Side-chain changes in a minibinder against a polyketide cyclase family protein

A glycine, with no side chain to cover the backbone, lay midway along a helix at the binding site. The target was a polyketide cyclase / dehydrase and lipid transport protein from Erythrobacteraceae, possibly a single domain of it.

Target sequence: MFGLFKRNRAVLVPDVPIELKTSIEIERPADAVYALLDFGDERHQLRARGNEIRVIATDPPEYRLWYDLAPDLNFLFRVTEAVPGRAYAYTASIVPPVGRRLGSHEAYSIEPLTDGRCRLTFVNTVTHVPGLTEAELADEVGKASLAAANSLTKLKLQAERGIEAVESFEREMGQRQG

Starting minibinder, 63 residues: MTIQGPEVDVEHRDDRPKVKVFFKSDGSFTPIFRDIKEDGNDKYYILTYSEEDDPIETFILFL

A model of the two together, with the target as the first chain:
């Protein structure tokens, strides 16, 4: 395995976006999950976890996430689709850019299932700086996959068991101080 | 400790690798595969992070 990575490290990859797709089943109605995804909803998952999200535009809706340790970074979300209980999508960017990422489009679709359940599908399309090597691409794929899995796992926990379950998961995984 | 997360399908070129994410607190990343079309053997990508990573990247990862 080491030799394979070494042979590919100097090779540049095409400058095309990375597309990630994943799905989970959630033991809650589609409308309950939609409320956790809608940046305009007070019940948004990140607000419950203590993050500040402010409206910065309304047509189309656009939001800023505040991060105290990096107040000069603008974490921006501009809504591209909002169909209550069915679909929610937005562009996500950090201005100025951080690392190799230029931005992403994050799209959720929700399929109601029987017995008050739903299937949530997440498609993340990530754009990077040009000129990535294969090793850099592999690193970005790994990070994006981890972020997607983390986000959906926490969303499922919050929808099904509330914020305390998310906090317990974060502590167990070394993501939460105290 | 290891907790299995959802599978992530990834597309960049013509490859469509599958990634199974397992959350671990031991600080290692291990790439699993890129294009294996196997008929019963799952490949695993165990994803963790180190606390020595950039704190802004850490915030983004675990948002």
């Amino acid at each position: 395995m080491f030799g394979l990575f070494k042979r590919n490290r100097a090779v540049l990859v095409p400058d095309v976006p990375i597309e990630l797709k994943t799905s989970i089943e959630i033991e809650r109605p589609a409308d309950a999950v939609y409320a956790l995804l809608d940046f305009g909803d007070e019940r948004h998952q990140l607000r419950a976890r203590g993050n500040e999200i402010r409206v910065i535009a309304t047509d189309p809706p656009e939001y800023r996430l505040w991060y105290d340790l990096a107040p000069d970074l603008n974490f921006l979300f501009r809504v591209t689709e909002a169909v209550p209980g069915r679909a929610y999508a937005y562009t996500a960017s950090i201005v100025p850019p951080v690392g190799r990422r230029l931005g992403s489009h994050e799209a959720y679709s929700i399929e109601p299932l029987t017995d008050g359940r739903c299937r949530l599908t997440f498609v993340n399309t990530v754009t990077h700086v040009p000129g990535l090597t294969e090793a850099e691409l592999a690193d970005e794929v790994g990070k994006a996959s981890l972020a997607a899995a983390n986000s959906l796992t926490k969303l499922k926990l919050q929808a099904e068991r509330g914020i305390e379950a998310v906090e317990s998961f974060e502590r167990e995984m070394g993501q939460r101080q105290g | 400790m290891t907790i299995q997360g959802p599978e992530v399908d990834v597309e960049h070129r013509d490859d469509r690798p599958k990634v199974k994410v397992f959350f671990k607190s031991d600080g290692s990343f291990t790439p699993i595969f890129r294009d294996i079309k196997e008929d019963g053997n799952d490949k695993y990508y165990i994803l963790t992070y180190s606390e020595e990573d950039d704190p802004i990247e850490t915030f983004i990862l675990f948002l």

Every structure and effect described here was computed by structure prediction, and none was measured. Each candidate was made from the reference, the best design up to that point, and compared with it. The first reference was the starting design, which could not be placed reliably on the target.

Candidate 1 carried M1Y and R13F in loops and I56L in the binder's helix, and was predicted to be deleterious. It had no dependable pose either, so contacts could not explain the result.

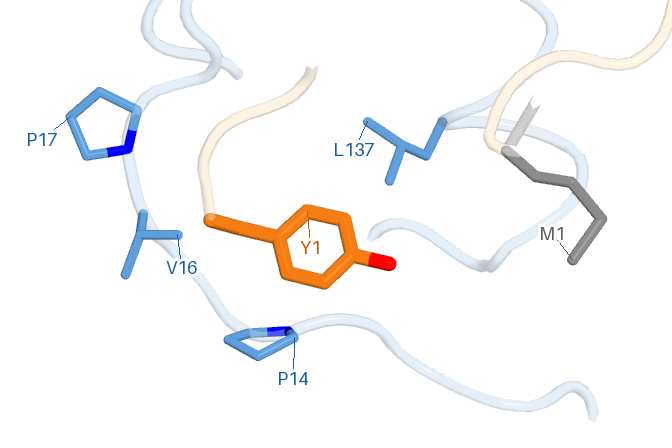
M1Y near target Pro14, Val16, Pro17 and Leu137, with the old side chain gray, the new one orange and target residues blue. The close-ups each come from a single predicted structure, whose polar contacts are dashed; the text counts only contacts that most of the models share.

Candidate 2, with I3L and V8S in the first two strands and E57Q in the helix, was also predicted to be deleterious. Its placement remained uncertain.

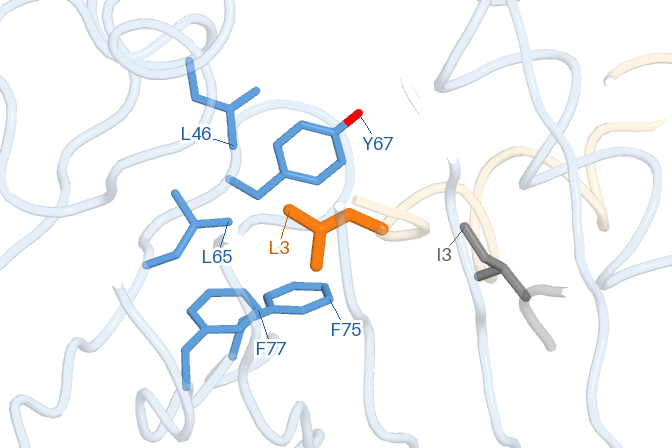
I3L with target Leu65, Tyr67 and Phe75.

The pairing of I3Y and F29A in candidate 3 was predicted to be deleterious. Adding a ring to the first strand while removing one from the fourth produced no credible interface.

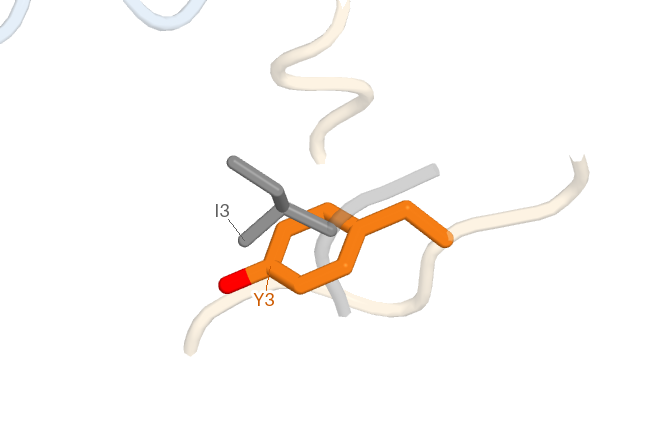
I3Y, with no target residue near enough to draw.

Candidate 4 combined V19H and Y45S in the strands with L63Y at the C-terminus, and was predicted to be deleterious. Again there were no trustworthy contacts to interpret.

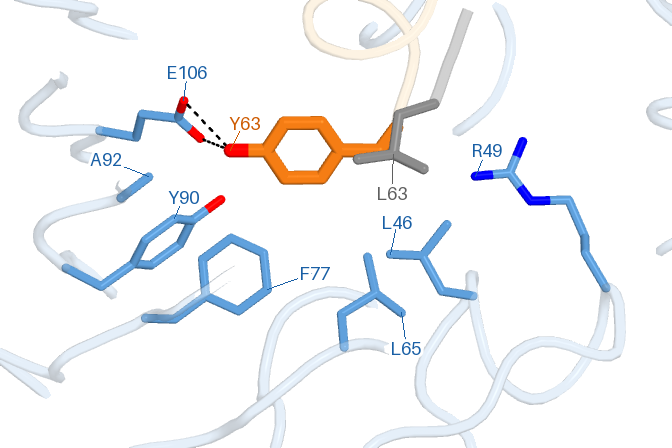
L63Y among target Leu46, Arg49, Phe77 and Tyr90.

In candidate 5, the helix changes F59L and L61I were predicted to be deleterious. The pose stayed unresolved, and the starting design remained the reference.

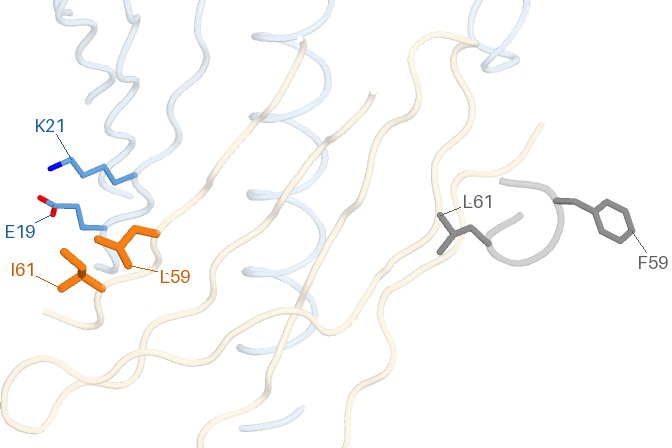
F59L and L61I with target Glu19 and Lys21.

Candidate 6 carried D15R, F29A and P31V, and was predicted to be strongly beneficial. A defined pose appeared, in which the binder's loop residue Arg15 formed a salt bridge with target Glu134, a partner likely to repel the former aspartate. On the fourth strand, Ala29 rested against target Leu146 and Val31 covered target Gly142.

Valine favors strands and supplies the backbone NH that proline lacks, and alanine may have let the sheet approach more closely than phenylalanine did. No change could be credited alone, and F29A had not sufficed alongside I3Y. All three were carried into the new reference.

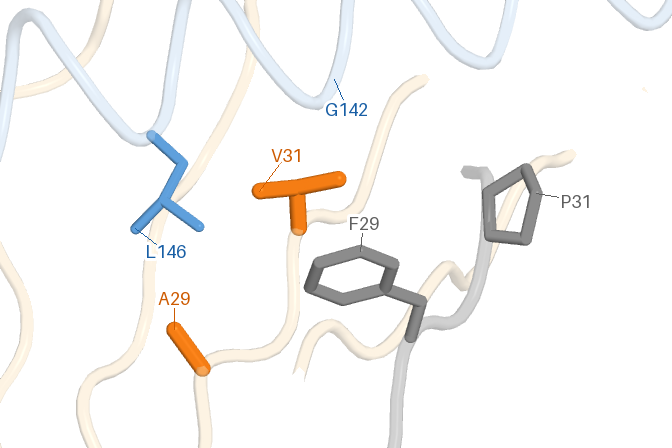
F29A and P31V with target Gly142 and Leu146.

Candidate 7 added P6S, L47Y and I56M, and was predicted to be strongly deleterious. Binder Pro6 had nestled against target Thr22, Ile24 and Ala149, whereas serine only grazed Ala149. Binder Tyr47 stayed as peripheral as the leucine before it, and Met56 reached target Ala70 and Leu73 as well as Val98. Binder Ile3 also lost target Phe169. Losing proline's nonpolar, loop-stiffening ring was a plausible cause, though it was not isolated.

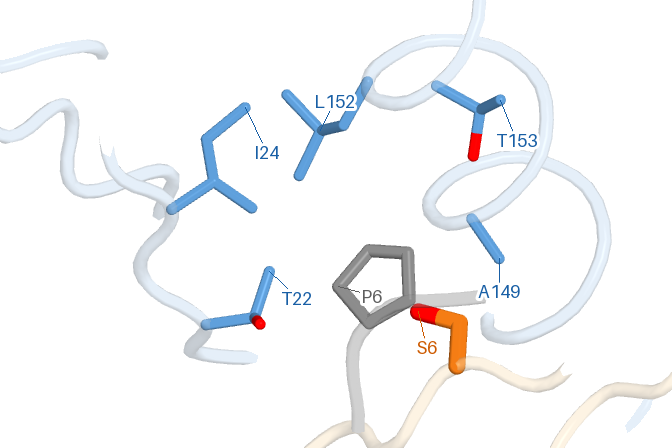
P6S beside target Thr22, Ile24 and Ala149.

Together, V8Q, V31P and Y49K in candidate 8 were predicted to be strongly deleterious. The binder could no longer be placed reliably. In the reference, Val8 had touched target Leu20 and Ser145, while Tyr49, on the fifth strand, hydrogen-bonded to target Asp139 and lay across Gly142, Lys143 and Leu146. Either polar replacement, or the return of proline to the fourth strand, could have been responsible.

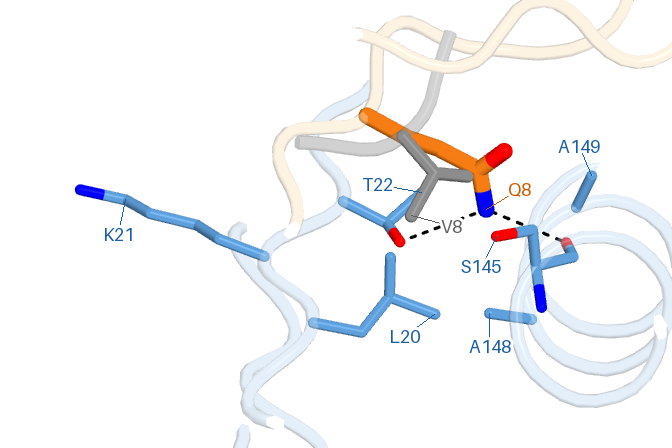
V8Q near target Leu20, Ser145 and Ala149.

Candidate 9, with F59R and F62L in the helix, was predicted to be beneficial. Binder Phe59 had leaned on target Tyr67, Leu69 and Ala70. Arginine kept the Leu69 packing and hydrogen-bonded to that residue's backbone, while its own backbone bonded to Tyr67. Binder Leu62 preserved the contacts with target Leu146 and Gln175 and the backbone hydrogen bonds to Asn150 and Lys154, and added packing against Asn150.

Elsewhere, binder Arg15 reached target Leu137 and binder Asp35 no longer sat near the like-charged target Glu134, although binder Ile56 and Leu63 lost target Val98 and Arg49, respectively. Either the new hydrogen bonds or a closer leucine fit may have helped. This candidate became the reference.

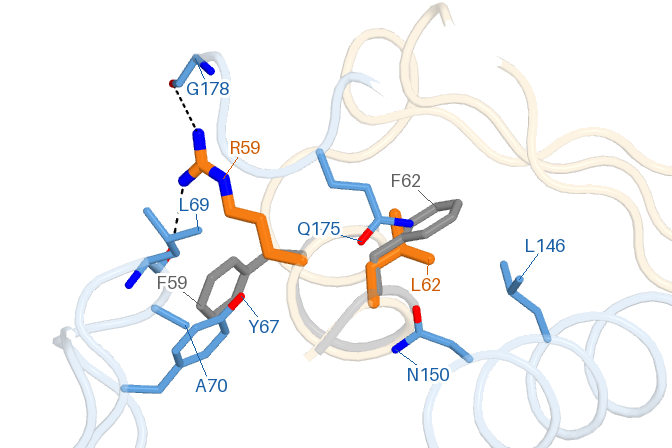
F59R and F62L with target Tyr67, Leu69, Leu146 and Asn150.

Candidate 10 altered the fifth strand with Y45D and Y49L, and was predicted to be strongly deleterious. Binder Asp45 scarcely reached target Ala138, which tyrosine had covered. Leu49 retained only target Leu146, giving up Gly142, Lys143 and the hydrogen bonds to the side chain and backbone of Asp139. The shorter residues probably could not span this stretch of target helix.

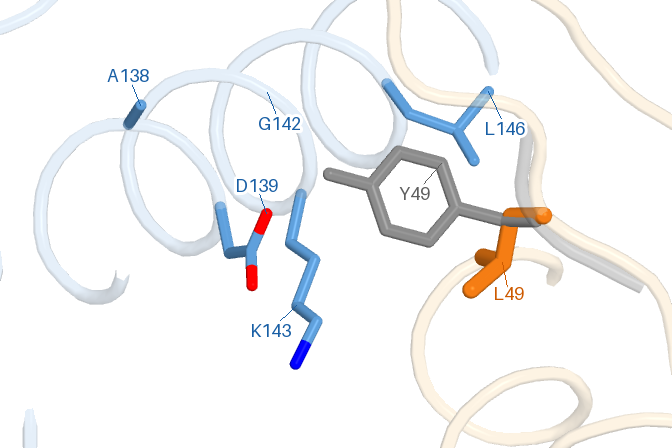
Y49L with target Asp139, Gly142, Lys143 and Leu146.

V8K and Y49N, in candidate 11, were predicted to be strongly deleterious. No reliable pose survived. Lysine would have brought a charge against target Leu20, and asparagine lacked tyrosine's reach and flat surface, but their effects could not be separated.

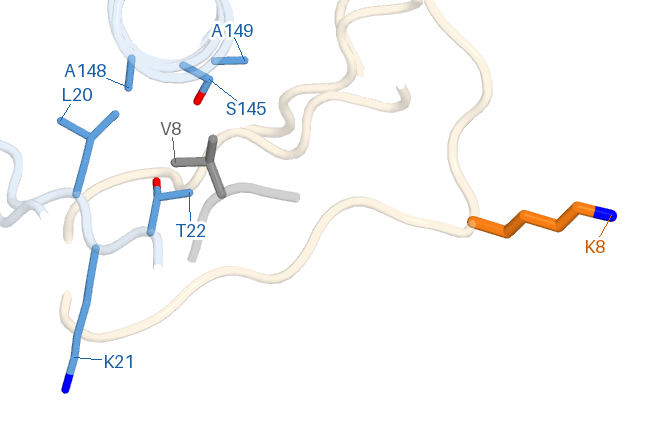
V8K overlaid on the earlier pose, near target Leu20 and Ser145.

Candidate 12 carried K37Q and R59N and was predicted to be neutral. On the fourth strand, Gln37 touched target Glu134 as lysine had. Binder Asn59 kept the backbone bond to target Tyr67 and the packing against Leu69, but lost the hydrogen bond to Leu69. This suggested that neither that bond nor the two positive charges were essential. The reference was retained.

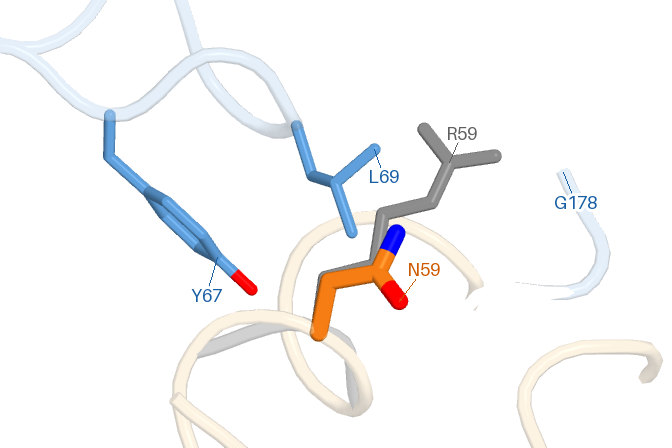
R59N with target Tyr67, Leu69 and Gly178.

For candidate 13, Y49F, R59Y and L62Y were predicted to be strongly deleterious. The placement became uncertain. Binder Phe49 lacked the hydroxyl suited to target Asp139, but the two new tyrosines might also have crowded the binder's helix against the target.

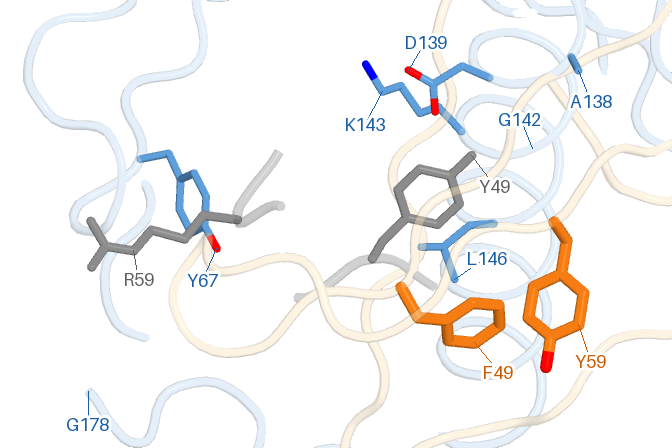
Y49F and R59Y overlaid on the earlier pose, with target Tyr67, Asp139 and Lys143.

Candidate 14 combined E7R, V8S and E11D, and was predicted to be strongly deleterious. The pose shifted, and none of the three positions held a stable contact. Binder Glu7 had only brushed target Thr22, so the likelier losses were on the second strand: the nonpolar packing of Val8 and the backbone pairing of Glu11 with target Glu19. Binder Met1 and Ile3 also left target Met173 for other partners.

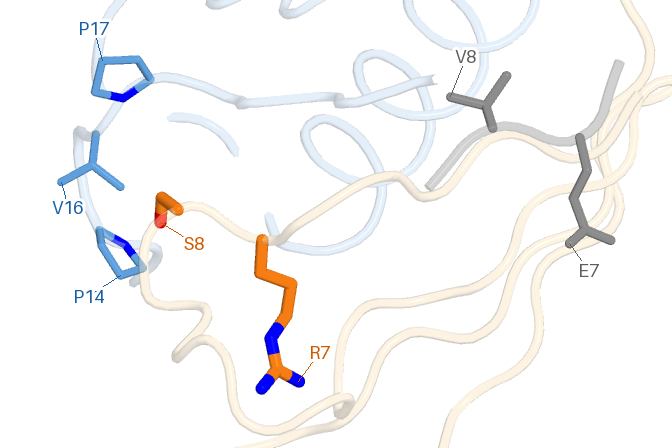
V8S and E7R with target Pro14, Val16 and Pro17.

Candidate 15, with F23W and V31H, was predicted to be strongly deleterious. On the third strand, Trp23 kept phenylalanine's contacts with target Leu146, Ala149, Asn150, Phe169 and Met173, and added Thr153. Binder His31 lost target Gly142 and found no lasting partner. Histidine may have been too bulky or polar for that close approach, although a cost from tryptophan could not be excluded.

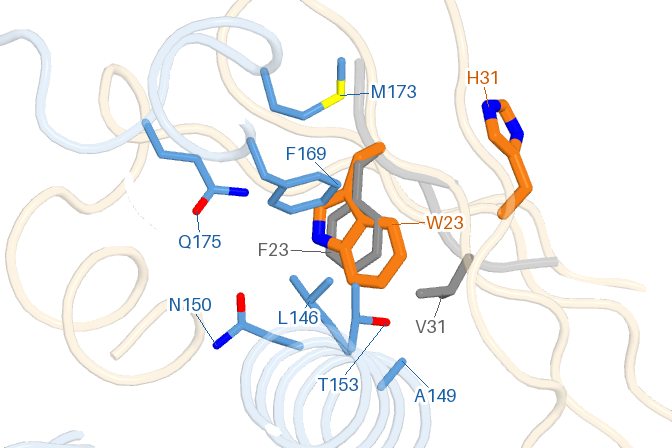
F23W and V31H with target Leu146, Thr153, Phe169 and Met173.

The best design overall was candidate 9, which differed from the start by D15R, F29A, P31V, F59R and F62L. It was predicted to be far better than the start, with a confidently modelled interface.

Final sequence: MTIQGPEVDVEHRDRRPKVKVFFKSDGSATVIFRDIKEDGNDKYYILTYSEEDDPIETRILLL

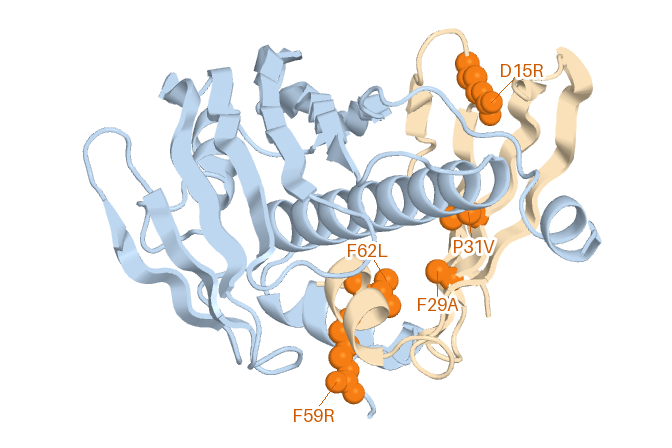
The final complex, with the target pale blue, the binder pale orange and side chains that differ from the start as orange spheres.

The predictions favored a binder sheet laid closely along the target helix around Gly142 and Leu146. On the binder, that meant compact nonpolar residues at 29 and 31, aromatic Phe23 toward target Phe169 and Met173, and Tyr49 offering both a ring for packing and a hydroxyl for target Asp139. At the sheet's edge, binder Pro6 and Val8 supplied nonpolar contacts, while the backbones of Asp9 and Glu11 paired with target Lys21 and Glu19. Binder Arg15 and Glu57 complemented target Glu134 and Lys143, and the binder's helix contributed hydrophobic Ile60, Leu61 and Leu62, with either arginine or asparagine tolerated at 59.

The predictions disfavored proline or histidine at binder position 31, polar or charged residues at 8, serine at 6 and every replacement tried for Tyr49. Each of these came with other changes, so the preference at any one position remained an inference.